# Swapping antibody side chains against a response regulator receiver protein

The target is a response regulator receiver protein from Thermobaculum terrenum, possibly just one domain of it.

Target sequence: MVCSVAKGRILLVEDSLPTLLFLSDVLEDEGYEVKALSESSEVLKVVGEFMPDVIISDINMPAIDGVTLSSIVRRSFPDLPIILCSATRPKPRQQHILDKLQHCYFRIKPLCVQELLSLLEKLVE

The site spans a helix carrying F22, V26 and the acidic D25, E28, D29 and E30, plus a neighbouring loop and helix running from P110 to L117. The binder is an antibody Fv.

Starting design: VH: EVQLVESGGGLVQPGGSLRLSCAASGFTINSYRMHWVRQAPGKGLEWVASIRLRGLYTYYADSVKGRFTISADTSKNTAYLQMNSLRAEDTAVYYCARGNGRRSLLGFAPGYWGQGTLVTVSS VL: DIQMTQSPSSLSASVGDRVTITCRASQSTNDLLAWYQQKPGKAPKLLIYSASKLQSGVPSRFSGSRSGTDFTLTISSLQPEDFATYYCQQVYYGLWTFGQGTKVEIK

Folding the sequences together gives this model.
């Protein structure tokens, strides 16, 4: 007998391994299916294979930052919600790009776990 | 009805090893987070390690990382702390605790505690 | 690493007094903060979790609150059984950090 169905499917992109572990633990414990990436290079492939309901990504990452990643993802996935996280407010150039993107949500680090979970419930209806 | 009983403490020389046990009753350890917290004589509380067995998530304080290993055996409903390369500063009463509830928001707070077991590391 | 600084380190108070204990985080943090009471020779007892939520079985004279990086435990009317050492504990990205403790003594 199947005891539960996952609340949703989360793709988590975070280059800090301790943070990646902690957020994966929290999200799985709350009933989400989580795919975790420690870098941004494989995100489009993984989105296609995993079919997440939401992407949670850090902004400041090597190679491809989260704002640029959001633009790339939006080309192929116009409605996929993306939560972007940063310790600081977006720089003016980043904010300009974010203002043009739909379904992108910004949160300042450190994340309040309760606020993150509440946002996810709304986005993953 | 929730009970946690620590055992395995004792006197050990520096560089030695001990394994602490935390026998749980009144709940299934696979459904909760388990924590080890220590308190040196006359000092404050210091977190040591945590585990969520379902999903196998483990966490260690920097002071013990690489030397201590937290684990559990669901068939015995028992959590363990394997302590290697012990040092004098590891001398403390070691408490086992269960997370306050099953979910992450409740389970991160150690809510139910055992009586503690004393570990003394000295020549 | 996040540090939690409790103040005061000790205080003397009389039965009936309002007592306030503060933990300050060294950096911005989340609401995963708990308060514990510990009496000599005993294990700690959880009072407050998630910064402000009262644990079952704990008297309503205990409350927790937050303002920015300051977390506060308040005992609205101190009782004889409340003389103990109090600890806060923060969880921050897989790190559990206790404050150094506050001893509450009889005046």
């Amino acid at each position: 007998m199947v005891c539960s169905v996952a609340k949703g499917r989360i793709l988590l992109v975070e280059d800090s391994l301790p943070t990646l572990l902690f957020l994966s633990d929290v999200l799985e414990d709350e009933g989400y299916e989580v795919k975790a990436l420690s870098e941004s290079s494989e995100v489009l492939k993984v989105v296609g294979e995993f079919m997440p309901d939401v992407i949670i990504s850090d902004i400041n990452m090597p190679a491809i930052d989260g704002v640029t990643l959001s633009s790339i993802v939006r080309r192929s996935f116009p409605d996929l919600p993306i939560i972007l996280c940063s310790a600081t407010r977006p720089k003016p150039r980043q904010q300009h790009i974010l203002d043009k993107l739909q379904h992108c949500y910004f949160r300042i680090k450190p994340l309040c776990v309760q606020e993150l979970l509440s946002l996810l419930e709304k986005l993953v209806e | 009805e929730v009970q946690l009983v620590e055992s395995g403490g004792g006197l050990v020389q520096p560089g030695g090893s001990l394994r602490l046990s935390c026998a749980a009753s009144g709940f299934t350890i696979n459904s909760y987070r388990m924590h080890w917290v220590r308190q040196a004589p006359g000092k404050g509380l210091e977190w040591v390690a945590s585990i969520r067995l379902r999903g196998l998530y483990t966490y260690y304080a920097d002071s013990v990382k690489g030397r201590f290993t937290i684990s559990a055996d669901t068939s015995k409903n028992t959590a363990y702390l394997q302590m290697n390369s012990l040092r004098a500063e590891d001398t403390a009463v070691y408490y086992c605790a269960r997370g306050n509830g099953r979910r992450s928001l409740l389970g991160f707070a150690p809510g139910y505690w055992g009586q503690g077991t004393l570990v003394t590391v000295s020549s | 690493d996040i540090q939690m600084t409790q103040s005061p380190s000790s205080l003397s108070a009389s039965v009936g007094d309002r007592v306030t204990i503060t933990c300050r985080a060294s950096q911005s943090t989340n609401d995963l903060l708990a308060w514990y009471q510990q009496k000599p020779g005993k294990a700690p007892k959880l009072l407050i979790y998630s910064a402000s939520k009262l644990q079952s079985g704990v008297p309503s004279r205990f409350s927790g609150s937050r303002s920015g990086t300051d977390f506060t435990l308040t005992i609205s009317s101190l009782q004889p059984e409340d003389f103990a050492t109090y600890y806060c504990q923060q969880v921050y990205y897989g790190l559990w950090t206790f404050g150094q403790g506050t001893k509450v003594e009889i005046k």

Numbering is sequential along each chain. Antibody residues carry VH or VL, and the rest belong to the target. Nothing here is measured in a lab: structures and outcomes all come from computational prediction. Each round is compared with the working design, the best one so far.

## Round 1: VH S104I and VH L105F

Following these swaps, the target is predicted to be bound far more weakly. VH I104 still touches V26 but loses the serine's backbone hydrogen bond to D29. VH F105 meets V113, Q114 and L117, as leucine does. Extra bulk may strain this CDR-H3 stretch, though either swap could be responsible.

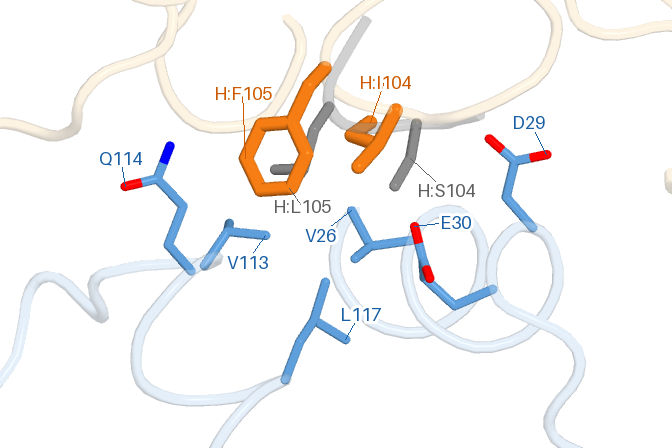
VH S104I and L105F near V26, D29 and V113, with old side chains gray, new ones orange and target residues blue. Here and below, any dashes link polar atoms that lie close in one sampled model; a bond that most other predictions lack is treated as absent in the text.

## Round 2: VH R33H and VL Y93M

This variant is predicted to bind less strongly. Histidine trades the salt bridges from VH R33 to D25 and D29 for a hydrogen bond to D25. VL M93 stays against T19 and F22 but loses tyrosine's bond to the L111 backbone. Weaker charge pairing is a plausible cause.

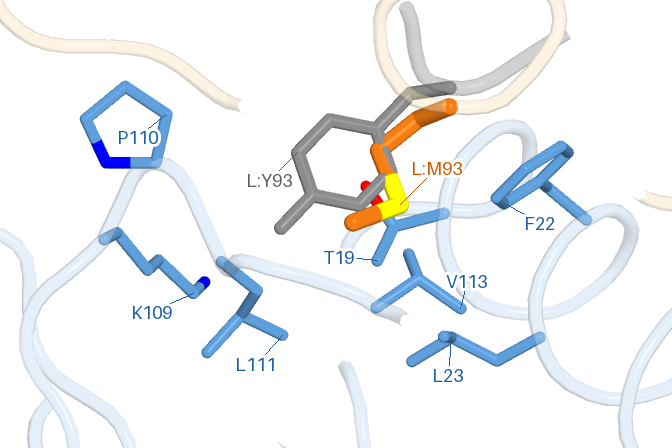
VL Y93M near T19, F22 and L111.

## Round 3: VH R52H and VH Y59N

Scoring places this pair far below the working design. Beforehand, VH R52 forms salt bridges with D25 and D29, while VH Y59 touches F22 and hydrogen-bonds to D25. The variant cannot be placed reliably, so its contacts are unknown. Shorter side chains may struggle to reach the acidic helix.

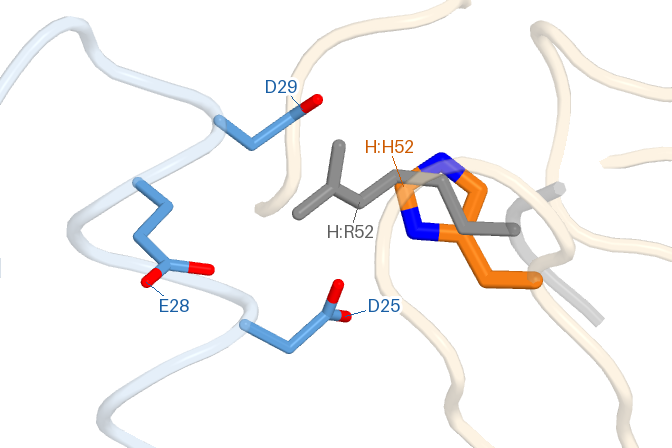
VH R52H near D25, E28 and D29.

## Round 4: VH R33L and VH Y57W

These swaps severely compromise predicted affinity, and the modelled pose becomes uncertain. Leucine cannot replace the VH R33 salt bridges. VH Y57 lies along L21, S24, D25 and E28, hydrogen-bonding to E28, and tryptophan lacks its hydroxyl. Either loss could matter.

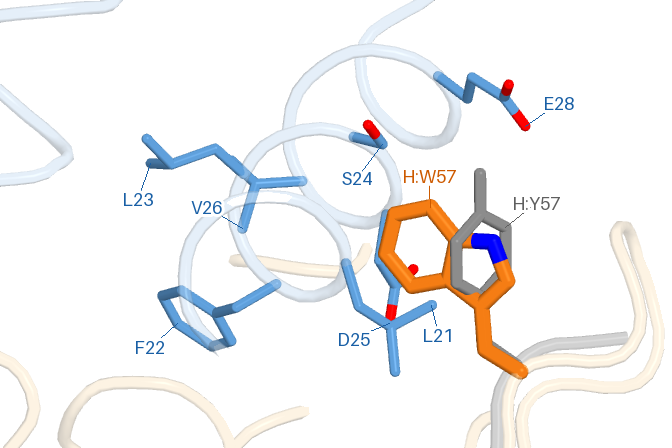
VH Y57W near L21, D25 and E28, with the variant laid onto the earlier pose.

## Round 5: VH N30S and VL Y93N

With these in place, predicted binding rises sharply, and both enter the working design. VH position 30 has no consistent target contact either way. VL N93 gives up tyrosine's contacts with F22, P110 and L111, instead sitting against P18 and T19 and hydrogen-bonding to T19. A compact polar group may suit that spot, but the swaps share the credit.

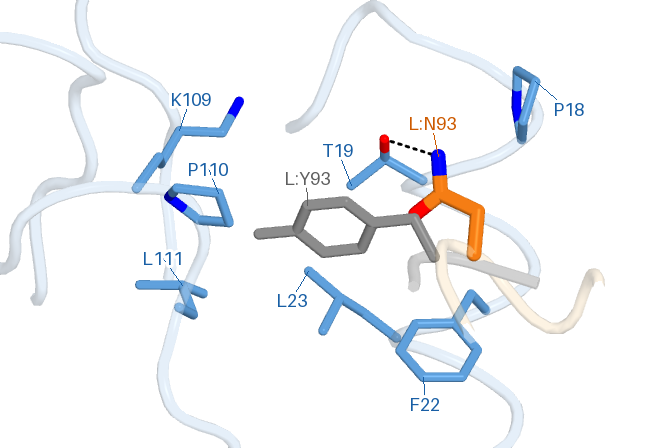
VL Y93N near P18, T19 and F22.

## Round 6: VH S104K and VL N30S

Following these swaps, weaker binding is expected. VH S104 now hydrogen-bonds to D29 and E30, whereas lysine merely rests against E30 and L117. The salt bridge from VH R103 to E30 also disappears. VL position 30 only grazes P110 and L111 either way, so lysine looks the likelier cause despite the nearby acids.

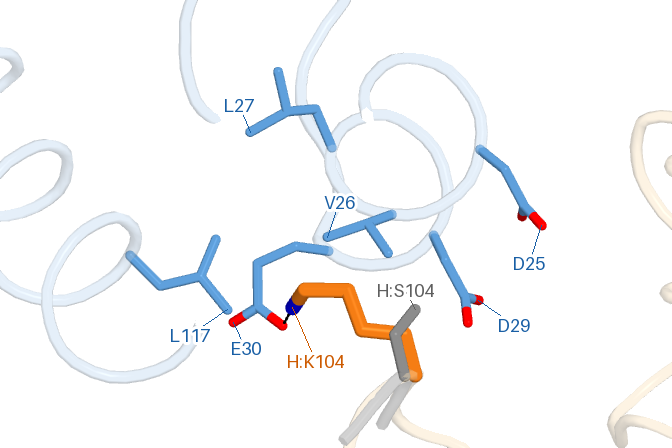
VH S104K near D29, E30 and L117.

## Round 7: VH F108H and VL N30E

This variant is expected to bind far less strongly. VH F108 rests against F22, which the smaller, more polar histidine hardly reaches. VL E30 gains contact with C112 and a hydrogen bond to the V113 backbone, yet the pair still loses. Lost aromatic packing and the added charge are both candidates.

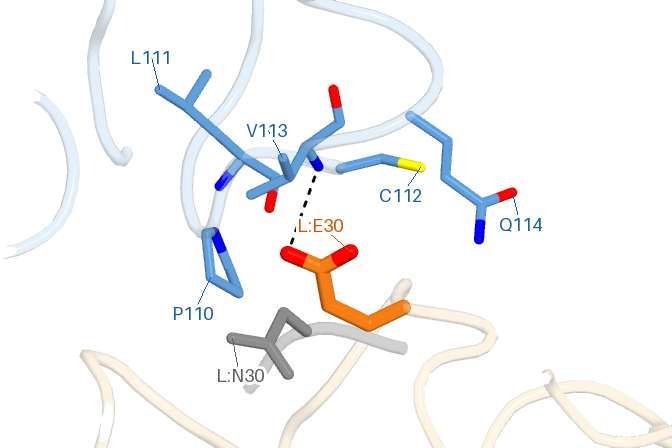
VL N30E near C112 and V113.

## Round 8: VH R33Y and VH R52W

Scoring puts this pair far below the working design, with no dependable pose. Between them, the arginines form salt bridges with D25, E28 and D29. Neutral rings cannot do that, which likely explains the drop.

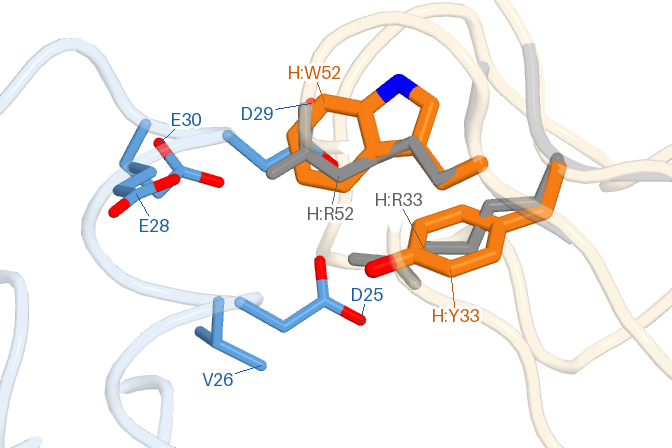
VH R33Y and R52W near D25, E28 and D29, with the variant laid onto the earlier pose.

## Round 9: VH S104G and VL N93D

These swaps leave predicted affinity about the same and are not kept. VH G104 loses serine's packing but makes a backbone hydrogen bond to D29. VL D93 retains asparagine's contacts with P18 and T19, hydrogen bond included. Being small may matter more at VH 104 than having a hydroxyl.

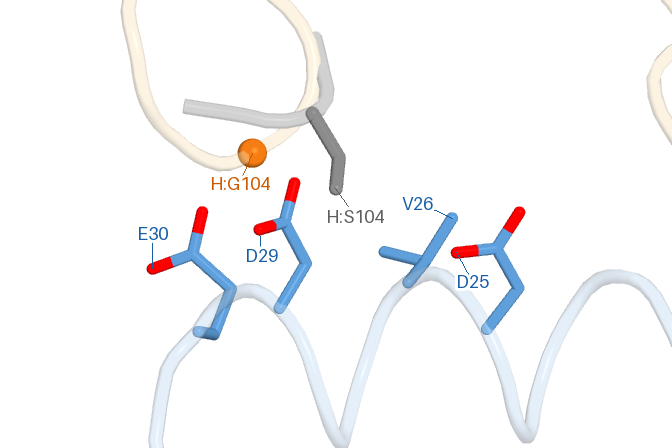
VH S104G near V26, D29 and E30.

## Round 10: VH R103E and VH L105S

With these in place, predicted binding stays level, so the working design stands. Losing VH R103 removes a salt bridge to E30 but also a like-charge encounter with K7, and glutamate makes no lasting contact. VH S105 leaves V113 and Q114 for V26 and hydrogen bonds to D29 and E30. Gains and losses may cancel.

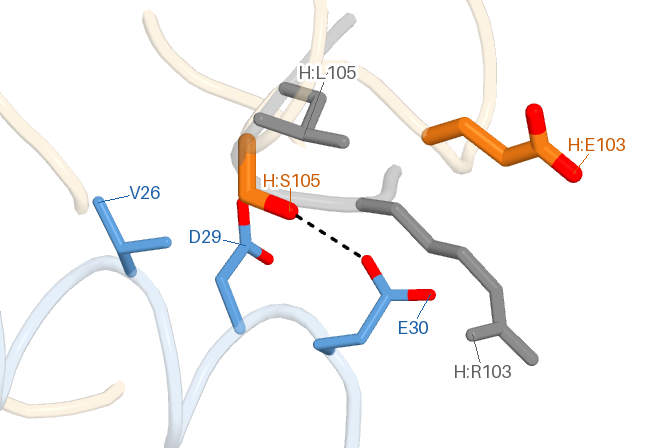
VH R103E and L105S near V26, D29 and E30, with the old binder laid onto the new pose.

## Round 11: VL N30E and VL N93D

Following these swaps, much weaker binding is predicted. VL E30 reaches further than asparagine, hydrogen-bonding to the C112 and V113 backbone, while VL D93 loses P18 and T19. Since round 9 tolerates that aspartate, glutamate is the stronger suspect, perhaps pulling the light chain out of position.

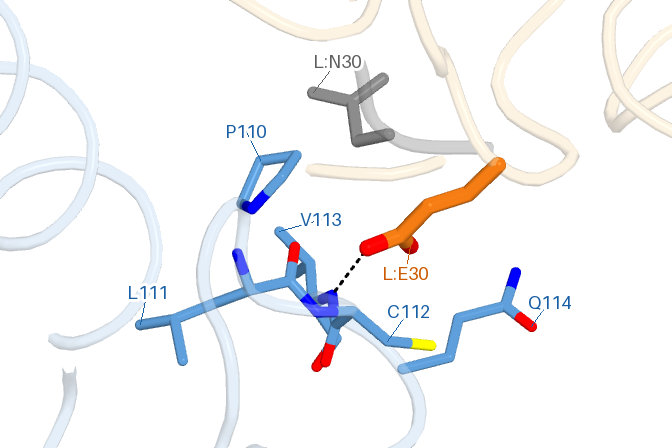
VL N30E near L111, C112 and V113.

## Round 12: VH R103G and VL L33F

This variant is predicted to bind more strongly, and it becomes the working design. VH G103 only brushes D29 and E30, shedding both the E30 salt bridge and the proximity to positive K7. VL position 33 stays out of steady contact, though nearby VL D31 gains V113. Less repulsion or better-seated loops could explain the gain, but neither swap is tested alone.

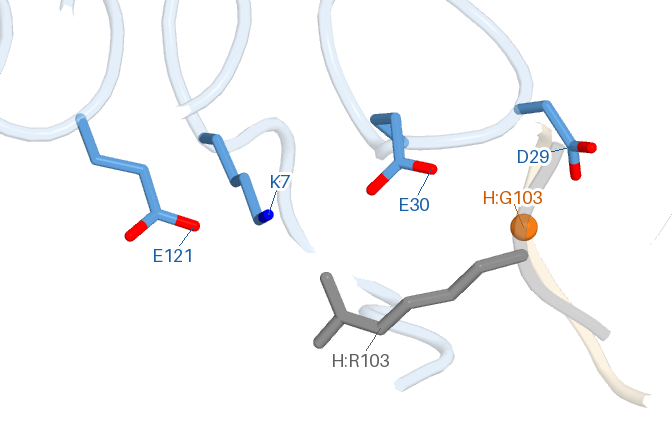
VH R103G near K7, D29 and E30.

## Round 13: VH G103Y and VL K53T

Scoring ranks this pair far below the working design. Tyrosine presses against E30, which glycine scarcely touches, while threonine loses the hydrogen bond from VL K53 to Q114. The ring may crowd the loop, and the lost bond may add to the cost.

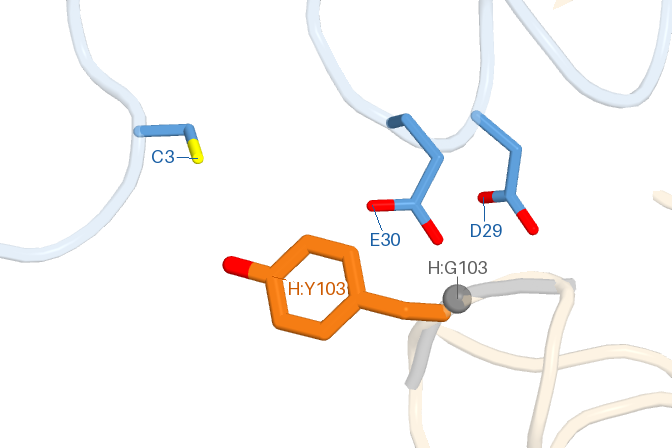
VH G103Y near D29 and E30.

## Round 14: VL S28N and VL G94F

These swaps greatly compromise predicted affinity. VL position 28 touches P110 either way. Unlike glycine, VL F94 fits against P18 and F22, but VL N93 loses P18 and its T19 hydrogen bond, and VL K53 loses its Q114 bond. The ring plausibly displaces its neighbour.

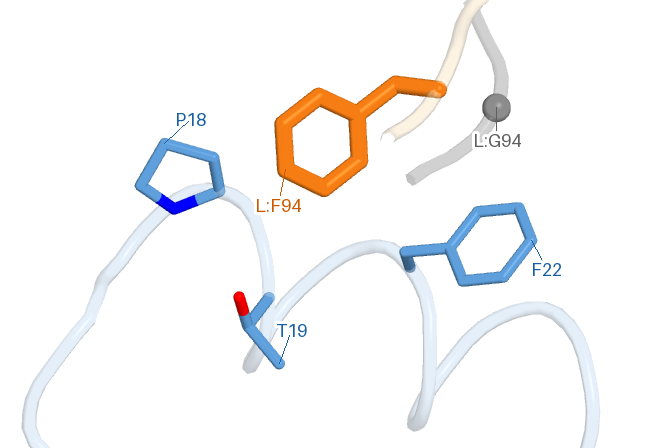
VL G94F near P18, T19 and F22.

## Round 15: VL L32Y and VL N93D

With these in place, predicted binding holds level, and neither is kept. VL Y32 covers F22 and V113 as leucine does, and VL D93 preserves the T19 hydrogen bond. The bond from VL K53 to Q114 disappears, suggesting it is not essential.

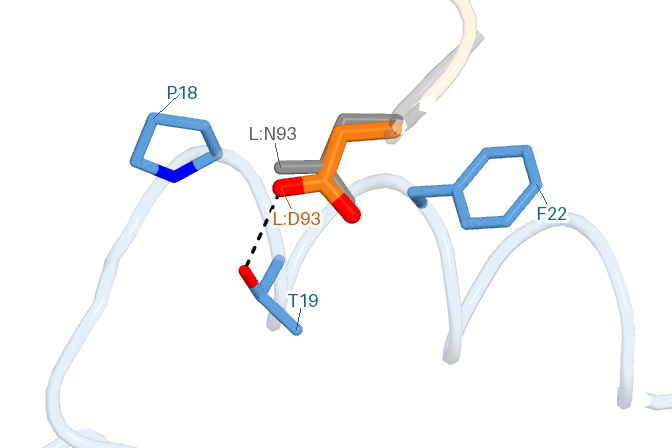
VL N93D near P18, T19 and F22.

## Round 16: VH R52I and VH G103K

Following these swaps, the target is expected to be bound far more weakly. VH I52 hardly reaches D25 and loses arginine's salt bridges to D25 and E28. VH K103 touches D29 without forming one, and VL D31 loses contacts with V113 and Q114. The missing arginine is a likely cause, consistent with rounds 3 and 8.

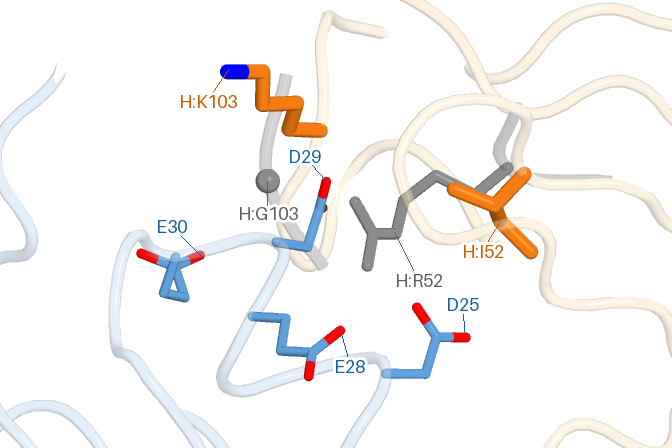
VH R52I and G103K near D25, E28 and D29.

## The best design

The best design comes from round 12 and carries VH N30S, VH R103G, VL L33F and VL Y93N. It is predicted to bind far better than the start, with a confidently modelled interface.

Final design: VH: EVQLVESGGGLVQPGGSLRLSCAASGFTISSYRMHWVRQAPGKGLEWVASIRLRGLYTYYADSVKGRFTISADTSKNTAYLQMNSLRAEDTAVYYCARGNGRGSLLGFAPGYWGQGTLVTVSS VL: DIQMTQSPSSLSASVGDRVTITCRASQSTNDLFAWYQQKPGKAPKLLIYSASKLQSGVPSRFSGSRSGTDFTLTISSLQPEDFATYYCQQVYNGLWTFGQGTKVEIK

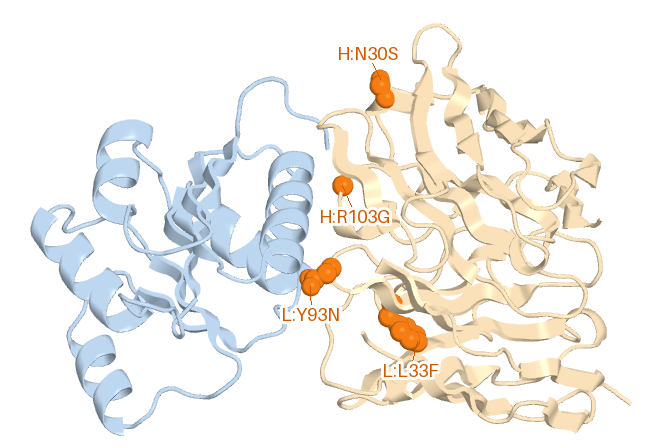
The final complex, with the target pale blue, the binder pale orange and side chains changed from the start as orange spheres.

## What this target wants

The predictions favor arginines at VH 33 and VH 52 facing D25, E28 and D29, with tyrosines at VH 57 and VH 59 hydrogen-bonding to the same helix. Every variant replacing one of these loses ground, although always with a second swap present.

Around F22 and V113, the favored design uses nonpolar packing from VH F108, VH L105 and VL L32, while VL D31 hydrogen-bonds to the backbone of V113 and Q114. It has small residues at VH 103, VH 104 and VL 94. At VL 93, asparagine, or sometimes aspartate, supplies a hydrogen bond to T19.

The predictions argue against neutralizing the VH 33 and VH 52 arginines, adding bulk at VH 104 or VL 94, and putting glutamate at VL 30. Extra contacts appear to help little when they disturb the ones already there.